Reading a minibinder interface on a Photobacterium DUF2989 protein

The target is a DUF2989 domain-containing protein from Photobacterium, and the sequence used here may be a single domain of it.

Target sequence: MTALLLLPLLISGCFDRYRTTDSLCNDNPQLCQPLNLNDGQCRIQRTNLIWQRYDTLQSPTDQQKFKELKATQEYQFCLEYAARIEPTELKQRKTKRIQALHHSYDAIDRLTQELQSSQDPHIIFYRWTQGDQTAKQQFLALEGNTKLEHPELQLALASYYIDKNKTKTLNLLHHGLSLYKANDDININILHTLATLYYQQKKHRSRVCVG

Starting binder, 94 residues: MRRFRRRFDSKFEKLLEEFFGEMEEEFEEFGDSYFEDGDDPEKFLEKMLKFFIKQFRKYWKRSKLNQEEIEAFFEFFMDLQDEFEDEFKKRRRR

Backbone model:
Amino acid sequence: MTALLLLPLLISGCFDRYRTTDSLCNDNPQLCQPLNLNDGQCRIQRTNLIWQRYDTLQSPTDQQKFKELKATQEYQFCLEYAARIEPTELKQRKTKRIQALHHSYDAIDRLTQELQSSQDPHIIFYRWTQGDQTAKQQFLALEGNTKLEHPELQLALASYYIDKNKTKTLNLLHHGLSLYKANDDININILHTLATLYYQQKKHRSRVCVG
Amino acid sequence: MRRFRRRFDSKFEKLLEEFFGEMEEEFEEFGDSYFEDGDDPEKFLEKMLKFFIKQFRKYWKRSKLNQEEIEAFFEFFMDLQDEFEDEFKKRRRR
């Protein structure tokens, strides 16, 4: 009884000491100082990145580092767009945006290097999407392994087979759906891909009927 | 109501009859609202997909569907989408 009560307290965010980004940055200036804190245009991406950098600091697992990599890329994409559309801004604001952009590139390089040897299938698939052919062979070698028993990883396999074997692609997508629990949010890309494949089957049958 | 060419068990067919009746009525009311607003057909199709996904998840909670049943849902949705697009084109020409 007592242990079960303590477990909900641990889950409910007793480990999250901060409720505002300002308080987090005051106590952890290294998480925030390299970023362009006065840029309102990328505030959402910057805030998401700060909190993810905090989570990675608390638990530097491959999964947390990968979430930080993606958050850094989203911030970097926003900074590139902002740098293009504000050519007449104050010189100091433009310089700080460019400095944050360079820091983001450095962080992406560092995190990519730290994740190079990861055995997490999500990270192996990511490396494949970046052109790593060794990662491609690693991921495909996991086909049939219980490590790929996640809807997102079945979708990743399906994306490889979609131009090679439509029957296998359909089977992978349906297997991915079977892995969801009743209350899970179903990845819309699985449903969109199924819709595309069934539309192609319908269109092919229609051409035969006309002929 | 569309007739299925494949035979399904009676439980699934009863669920689909209820689903089709509710969905067709809601699509007709939903489509009429959009025609009156004169709105962007891409926004309407996006809302149709969201509505279909919501209904699909409702039936998923009731009874986990096999592959053939999932195919039937998508075939039905594609047929409804085609019917709505034809009706939308008729109203735009007026």
């Amino acid at each position: 009884m007592t242990a079960l009560l303590l477990l909900p307290l641990l889950i409910s965010g007793c480990f999250d000491r901060y409720r505002t980004t300002d308080s987090l940055c005051n106590d952890n200036p290294q998480l925030c100082q390299p970023l362009n804190l006065n840029d309102g245009q990328c505030r959402i991406q910057r805030t998401n990145l700060i909190w993810q950098r905090y989570d990675t600091l608390q638990s530097p697992t491959d999964q947390q580092k990968f979430k930080e990599l993606k958050a850094t890329q989203e911030y970097q994409f926003c900074l590139e767009y902002a740098a293009r559309i504000e050519p007449t801004e104050l010189k100091q604001r433009k310089t700080k945006r460019i400095q944050a952009l360079h820091h983001s590139y450095d962080a992406i390089d560092r995190l990519t290097q730290e994740l190079q040897s990861s055995q997490d299938p999500h990270i192996i698939f990511y490396r494949w999407t970046q052109g790593d052919q060794t990662a491609k062979q690693q991921f495909l070698a996991l086909e049939g392994n219980t490590k790929l028993e996640h809807p997102e990883l079945q979708l990743a396999l399906a994306s490889y087979y979609i131009d090679k074997n439509k029957t296998k692609t359909l089977n992978l997508l349906h297997h991915g759906l079977s892995l969801y629990k009743a209350n899970d949010d179903i990845n819309i890309n699985i449903l969109h891909t199924l819709a595309t494949l069934y539309y192609q089957q319908k269109k092919h049958r229609s051409r035969v009927c006309v002929g | 109501m569309r007739r299925f060419r494949r035979r399904f068990d009676s439980k699934f067919e009863k669920l689909l009859e209820e689903f089709f009746g509710e969905m067709e009525e809601e699509f007709e009311e939903f489509g009429d609202s959009y025609f009156e607003d004169g709105d962007d057909p891409e926004k309407f199709l996006e809302k149709m997909l969201k509505f279909f996904i919501k209904q699909f998840r409702k039936y998923w909670k009731r009874s986990k569907l096999n592959q053939e049943e999932i195919e039937a849902f998508f075939e039905f949705f594609m047929d409804l989408q085609d019917e709505f697009e034809d009706e939308f084109k008729k109203r735009r020409r007026r």

The site includes a helical stretch bearing His174, Leu177 and Ser178, a loop containing Tyr180, Asn183, Asp185 and Ile186, and a further helical stretch running from Ile188 to Arg205. The binder meets it with helix 3, helix 4 and the loop between them. Throughout, residues numbered below 100 are the binder's, and higher numbers are the target's.

Every structure and binding outcome here is a computer prediction, and none is measured. Each candidate is made from the running best and compared with it.

1. What happens when helix 4 takes two swaps, glutamate 71 to phenylalanine and aspartate 79 to asparagine? Prediction: the calculation strongly disfavors the pair. In the starting binder, Glu71 lies against the target's Tyr198 and Asp79 forms a salt bridge with Lys202. The candidate cannot be placed reliably, so its contacts are unknown. Asparagine lacks the charge for that bridge, but the bulky ring at 71 could also be responsible.

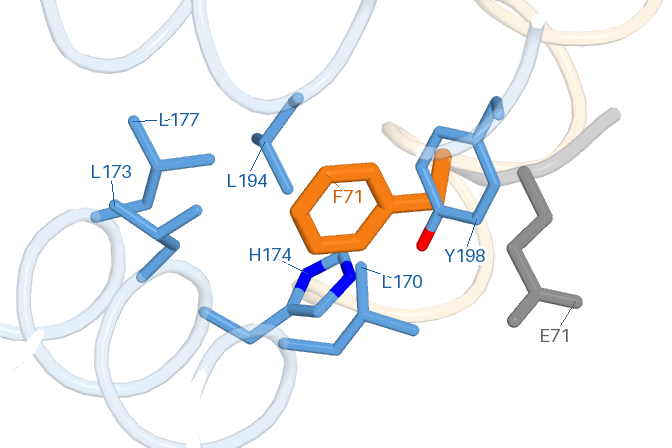
Glutamate 71 to phenylalanine, laid onto the earlier pose near His174, Leu194 and Tyr198, with the old side chain gray, the new one orange and target residues blue. The close-ups each come from a single predicted structure, whose polar contacts are dashed; a bond that most other predictions lack is treated as absent in the text.

2. How does the binder fare with glutamine 67 to histidine and aspartate 82 to arginine? Prediction: this candidate is disfavored. Gln67 touches the target's His174 and Asp82 pairs with Lys202, whereas the new binding arrangement is uncertain. Arginine would put a positive charge near that lysine, a plausible cost, though the two swaps cannot be separated.

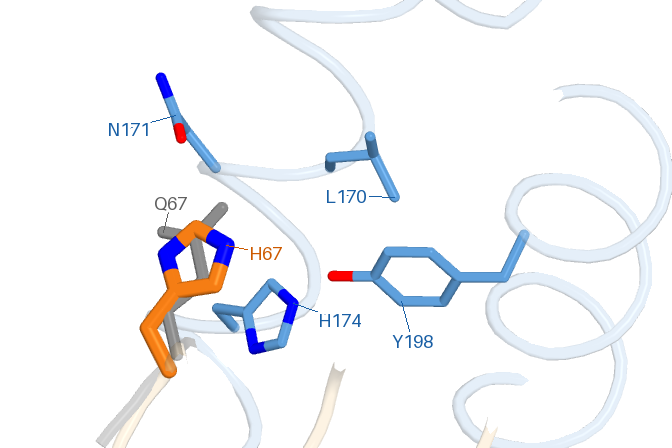
Glutamine 67 to histidine, with the target's Asn171, His174 and Tyr198.

3. What comes of phenylalanine 56 to alanine together with phenylalanine 74 to tryptophan? Prediction: the combination is strongly disfavored by the calculation. Phe56 on helix 3 covers the target's Ile186 and Leu191, while Phe74 on helix 4 sits against Leu194, Ala195 and Tyr198. No dependable complex emerges. Alanine may leave a hydrophobic gap, tryptophan may crowd its neighbors, or both.

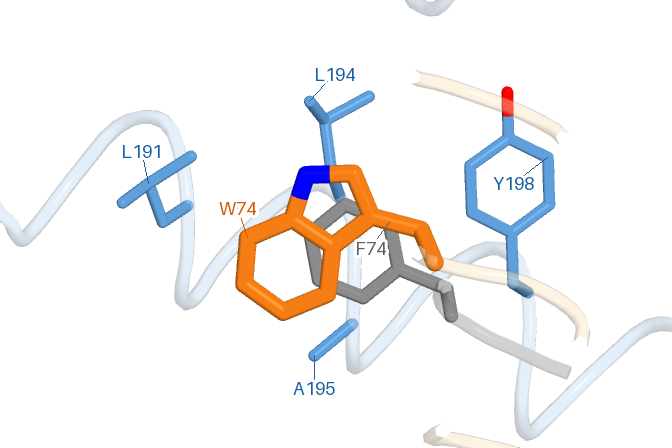
Phenylalanine 74 to tryptophan, laid onto the earlier pose beside Leu191, Leu194, Ala195 and Tyr198.

4. What does arginine 57 to tyrosine do on helix 3? Prediction: the calculation strongly disfavors it. Arg57 makes a salt bridge with Asp185 in the target's loop, and with tyrosine the binder's position becomes unclear. A neutral, rigid ring probably cannot stand in for a flexible, positive side chain beside this acidic loop.

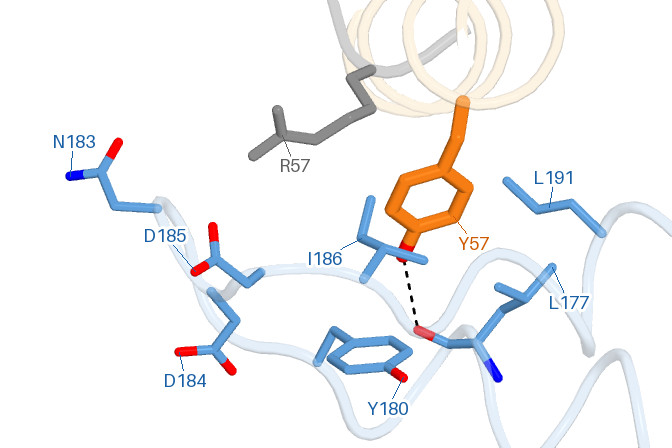
Arginine 57 to tyrosine, with target residues including Asn183, Asp184, Asp185 and Ile186.

5. How are phenylalanine 74 to methionine and methionine 78 to aspartate received together? Prediction: they are strongly disfavored. The original side chains cover the target from Leu194 to Tyr199, with Met78 against Tyr199, and the candidate has no trustworthy placement. Losing the ring at 74 may loosen the fit, and burying a charge at 78 could be costly, but neither effect is isolated.

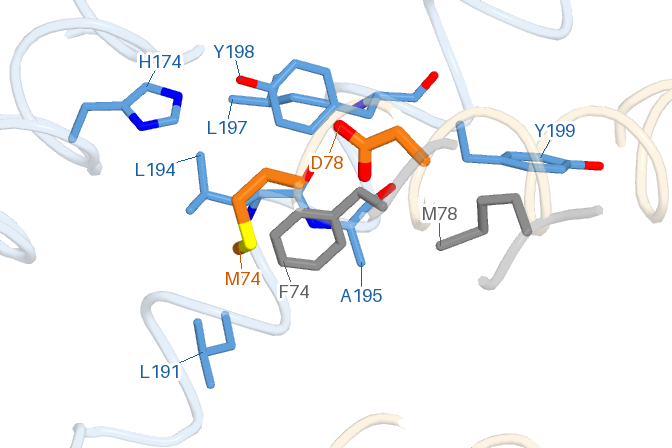
Phenylalanine 74 to methionine and methionine 78 to aspartate, laid onto the earlier pose near Leu194, Ala195, Tyr198 and Tyr199.

6. What is the effect of phenylalanine 74 to histidine alone? Prediction: this swap is strongly disfavored by the calculation. Phe74's contacts with Leu194, Ala195 and Tyr198 give way to an unresolved arrangement. Histidine keeps a flat ring but is smaller and polar, which likely suits this hydrophobic patch poorly.

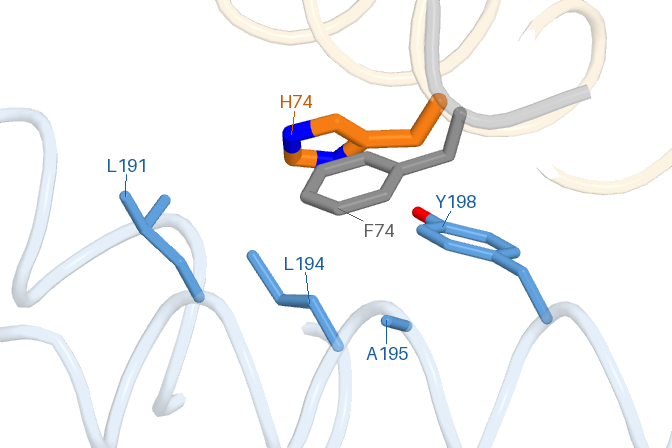
Phenylalanine 74 to histidine, laid onto the earlier pose among Leu191, Leu194, Ala195 and Tyr198.

7. How does lysine 61 to arginine, on helix 3, compare? Prediction: the calculation favors it, and it becomes the running best. Lys61 merely rests against the target's Asn183, whereas Arg61 forms a salt bridge with Asp185. The charge is unchanged, so the gain probably comes from arginine's reach and its broad guanidinium group, which pairs well with a carboxylate.

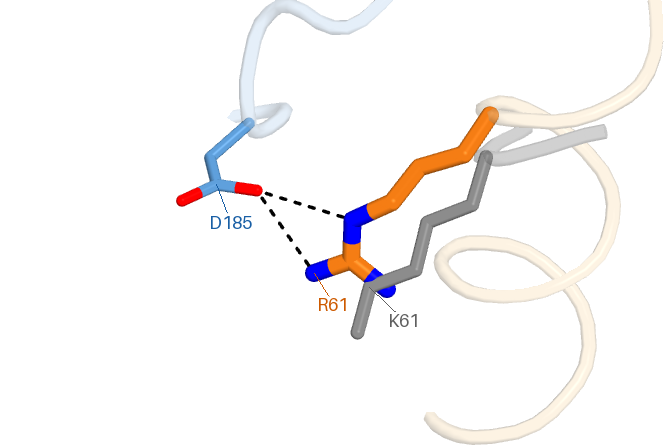
Lysine 61 to arginine beside the target's Asp185, with the old binder laid onto the new pose.

8. With Arg61 in place, what follows from phenylalanine 74 to tyrosine? Prediction: the candidate is strongly disfavored. Phenylalanine nestles against Leu194, Ala195 and Tyr198, but the tyrosine version finds no convincing position on the target. The only addition is a hydroxyl, suggesting that the patch lacks either room or a hydrogen-bonding partner for it.

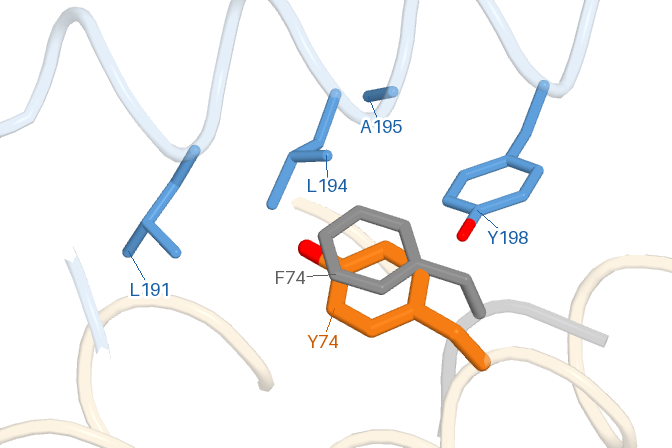
Phenylalanine 74 to tyrosine, laid onto the earlier pose beside Leu191, Leu194, Ala195 and Tyr198.

9. One turn along helix 4, what does methionine 78 to phenylalanine bring? Prediction: it is favored by the calculation and joins Arg61 in the running best. At this stage Met78 touches the target's Tyr198 and Lys202. Phe78 keeps both and adds Ala195 and Tyr199. The ring seems to fill the space by the tyrosines more fully, outweighing a lost contact between the binder's Ile70 and Leu177.

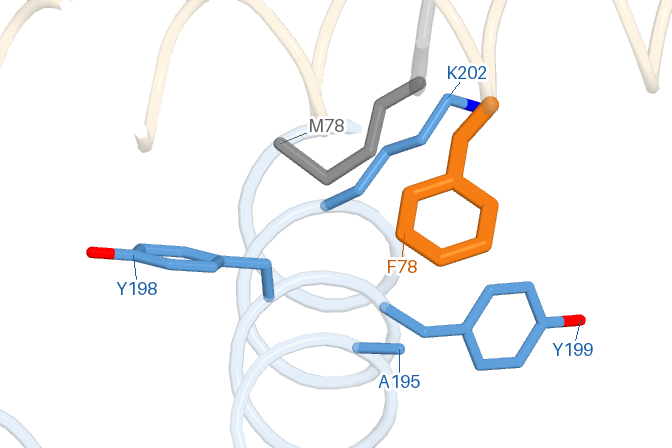
Methionine 78 to phenylalanine, with the target's Ala195, Tyr198, Tyr199 and Lys202.

10. What about glutamine 67 to serine? Prediction: the calculation rates it about even with the running best, so Gln67 stays. Both side chains touch the target's His174. That contact apparently does not need glutamine's length or its amide.

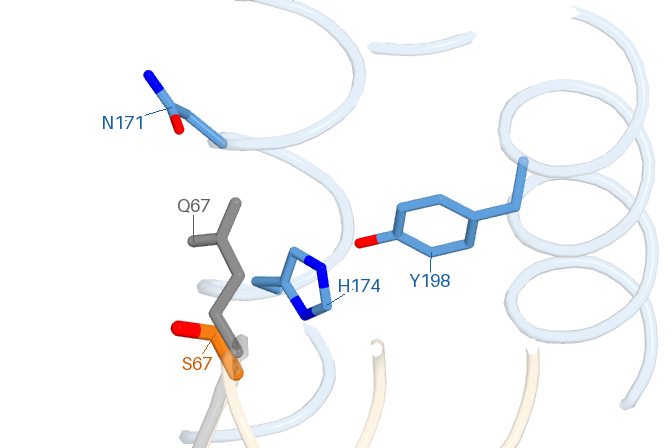
Glutamine 67 to serine, near the target's Asn171, His174 and Tyr198.

11. How do tryptophan 60 to leucine, on helix 3, and isoleucine 70 to valine, on helix 4, work out together? Prediction: the pair is favored, and both swaps enter the running best. Trp60 contacts the target's Leu177, Tyr180 and Ile186; Leu60 trades Tyr180 for Leu191. Val70 keeps Ile70's contact with His174 and also reaches Leu177. Arg61 gains a backbone-to-backbone hydrogen bond with Asn183. Smaller side chains may let the helices settle more snugly, though neither swap can take sole credit.

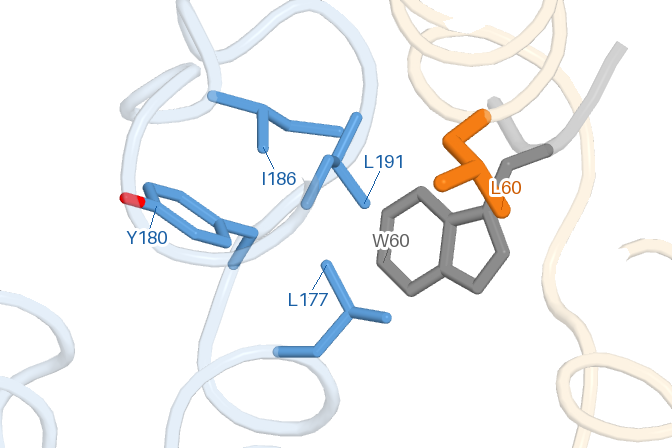
Tryptophan 60 to leucine, with the target's Leu177, Tyr180, Ile186 and Leu191.

12. What happens with leucine 60 to phenylalanine? Prediction: the calculation disfavors this swap. Phe60 retains Leu177 and Ile186 but misses Leu191, as tryptophan does. Leucine's branched shape appears to fit this aliphatic cluster on the target better than a flat ring.

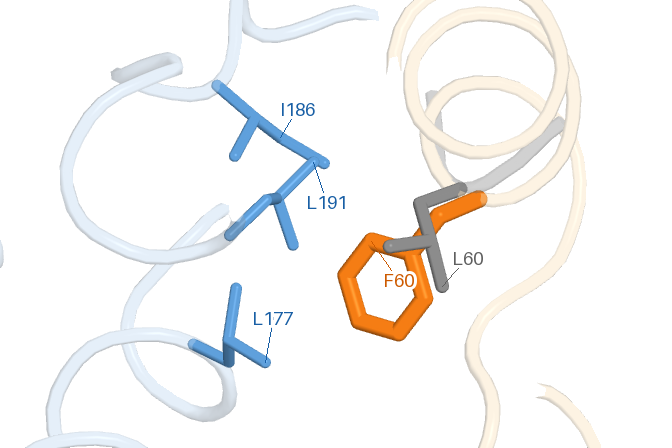
Leucine 60 to phenylalanine, with the target's Leu177, Ile186 and Leu191.

13. What results from phenylalanine 78 to valine with aspartate 79 to tyrosine? Prediction: the candidate is strongly disfavored by the calculation. Val78 still meets Tyr198, Tyr199 and Lys202 but loses Ala195. Tyr79 gives up the salt bridge to Lys202 and finds no lasting partner. The binder also shifts, and its Lys64 loses hydrogen bonds to the backbone of Ser178 and Tyr180. Either swap might cause this disturbance, which reaches well along the interface.

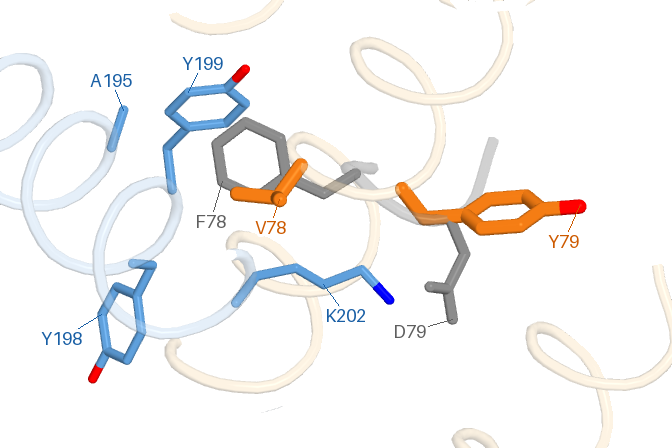
Phenylalanine 78 to valine and aspartate 79 to tyrosine, with the target's Ala195, Tyr198, Tyr199 and Lys202.

14. Where does phenylalanine 78 to tryptophan leave the design? Prediction: it is neither favored nor disfavored, and Phe78 is kept. Trp78 touches Ala195, Tyr199 and Lys202 and hydrogen-bonds to the Ala195 backbone, while the binder's Glu75 gains a salt bridge with Arg205. However, position 78 loses Tyr198 and Leu60 loses Leu177. The gains and losses seem to cancel.

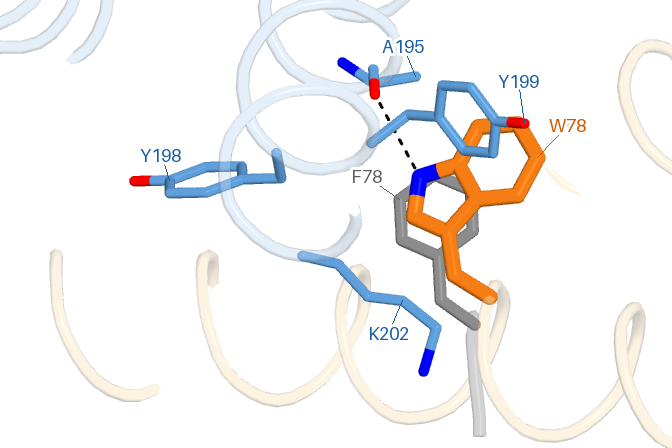
Phenylalanine 78 to tryptophan, with the target's Ala195, Tyr198, Tyr199 and Lys202.

15. How does phenylalanine 74 to tyrosine fare now that Leu60, Val70 and Phe78 are present? Prediction: the calculation strongly disfavors it again. Phe74 still occupies the patch of Leu194, Ala195 and Tyr198, and the tyrosine version cannot be positioned with any certainty. The neighboring swaps do not appear to make a hydroxyl more welcome.

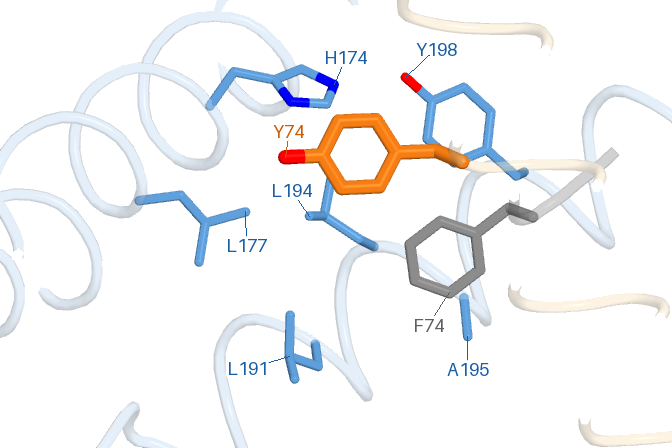
Phenylalanine 74 to tyrosine, with target residues including Leu177, Leu194, Ala195 and Tyr198.

16. What is the outcome of valine 70 to alanine? Prediction: this swap is strongly disfavored. Val70 spans the target's His174 and Leu177, and with alanine the modelled complex is unreliable. Since isoleucine and valine both support the interface, a lone methyl group probably leaves too much space unfilled.

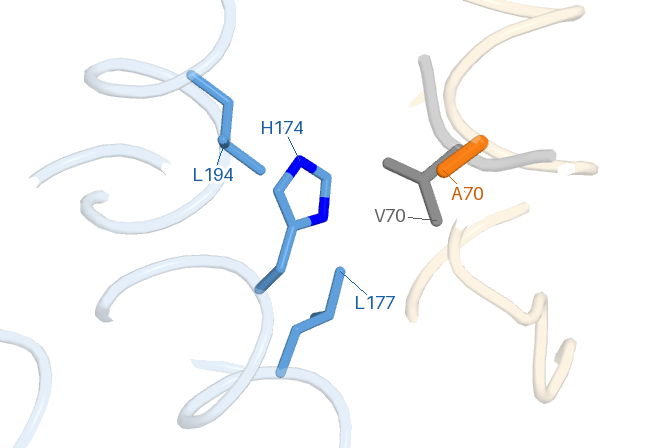
Valine 70 to alanine, laid onto the earlier pose near His174, Leu177 and Leu194.

17. What if arginine 61 to serine accompanies phenylalanine 74 to tyrosine? Prediction: together they are strongly disfavored by the calculation. Arg61 hydrogen-bonds to the Asn183 backbone and pairs with Asp185, Phe74 covers its hydrophobic patch, and the candidate yields no credible arrangement. Serine cannot make the salt bridge, but Tyr74 is strongly disfavored by itself, so serine's own cost remains unknown.

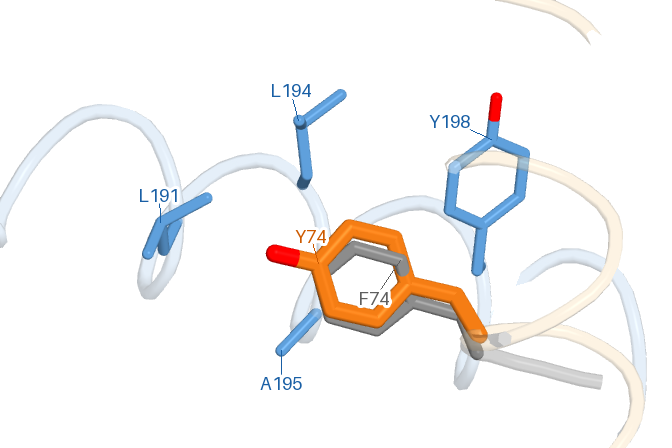
Phenylalanine 74 to tyrosine, laid onto the earlier pose next to Leu191, Leu194, Ala195 and Tyr198.

18. What does glutamate 71 to histidine change? Prediction: the calculation finds little difference, and Glu71 stays. His71 keeps the contact with the target's Tyr198 and adds a hydrogen bond to Gln201, while the binder's Glu75 forms a salt bridge with Arg205. The contacts alone do not explain why these additions bring no benefit.

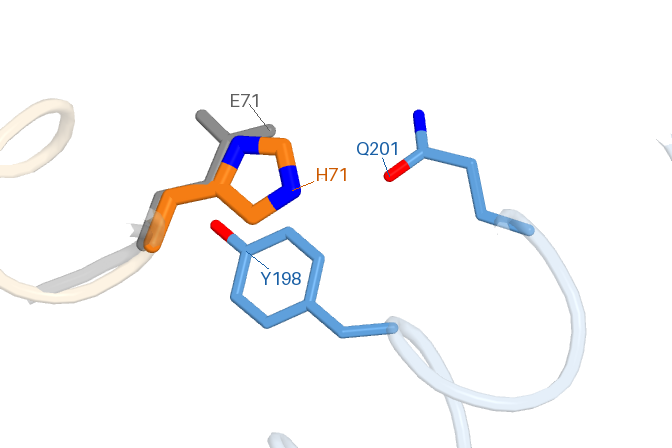
Glutamate 71 to histidine, with the target's Tyr198 and Gln201.

The overall best is candidate 11, which carries tryptophan 60 to leucine, lysine 61 to arginine, isoleucine 70 to valine and methionine 78 to phenylalanine. The calculation strongly favors it over the starting binder and models its interface with confidence.

Final binder: MRRFRRRFDSKFEKLLEEFFGEMEEEFEEFGDSYFEDGDDPEKFLEKMLKFFIKQFRKYLRRSKLNQEEVEAFFEFFFDLQDEFEDEFKKRRRR

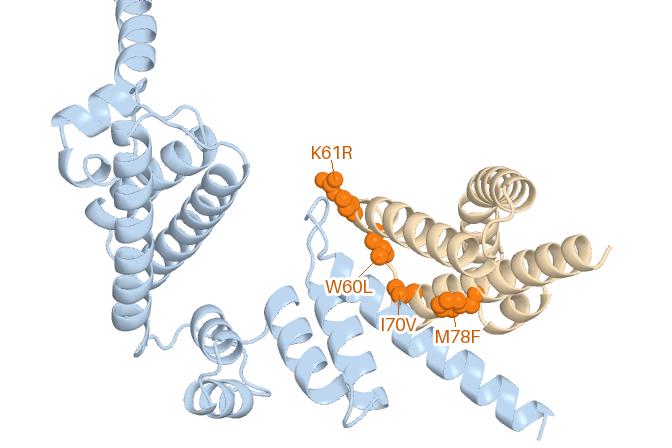
The whole final complex, with the target pale blue, the binder pale orange and side chains that differ from the start as orange spheres.

The predictions favor a closely fitted hydrophobic center. Binder position 74 does best with phenylalanine against the target's Leu194, Ala195 and Tyr198. Position 78 suits a large aromatic, either phenylalanine or tryptophan, beside Tyr199. Leucine is preferred at 60, among Leu177, Ile186 and Leu191, and a branched aliphatic side chain such as valine at 70. Ile53 adds cover over Ile188, Leu191 and His192, though it is never varied.

Around that center, the predictions favor positive side chains toward the target's loop. Arg61 pairs with Asp185, Arg57 ends up hydrogen-bonded to the Ile186 backbone, and the unvaried Lys64 holds the backbone of Ser178 and Tyr180. At the other end, Asp79 and Asp82 complement Lys202 and look worth keeping, although each is only replaced alongside another swap. Positions 67 and 71 have some latitude, accepting serine and histidine respectively.

The swaps that the predictions most clearly advise against are histidine or tyrosine at 74, alanine at 70, tyrosine at 57 and, less severely, phenylalanine at 60.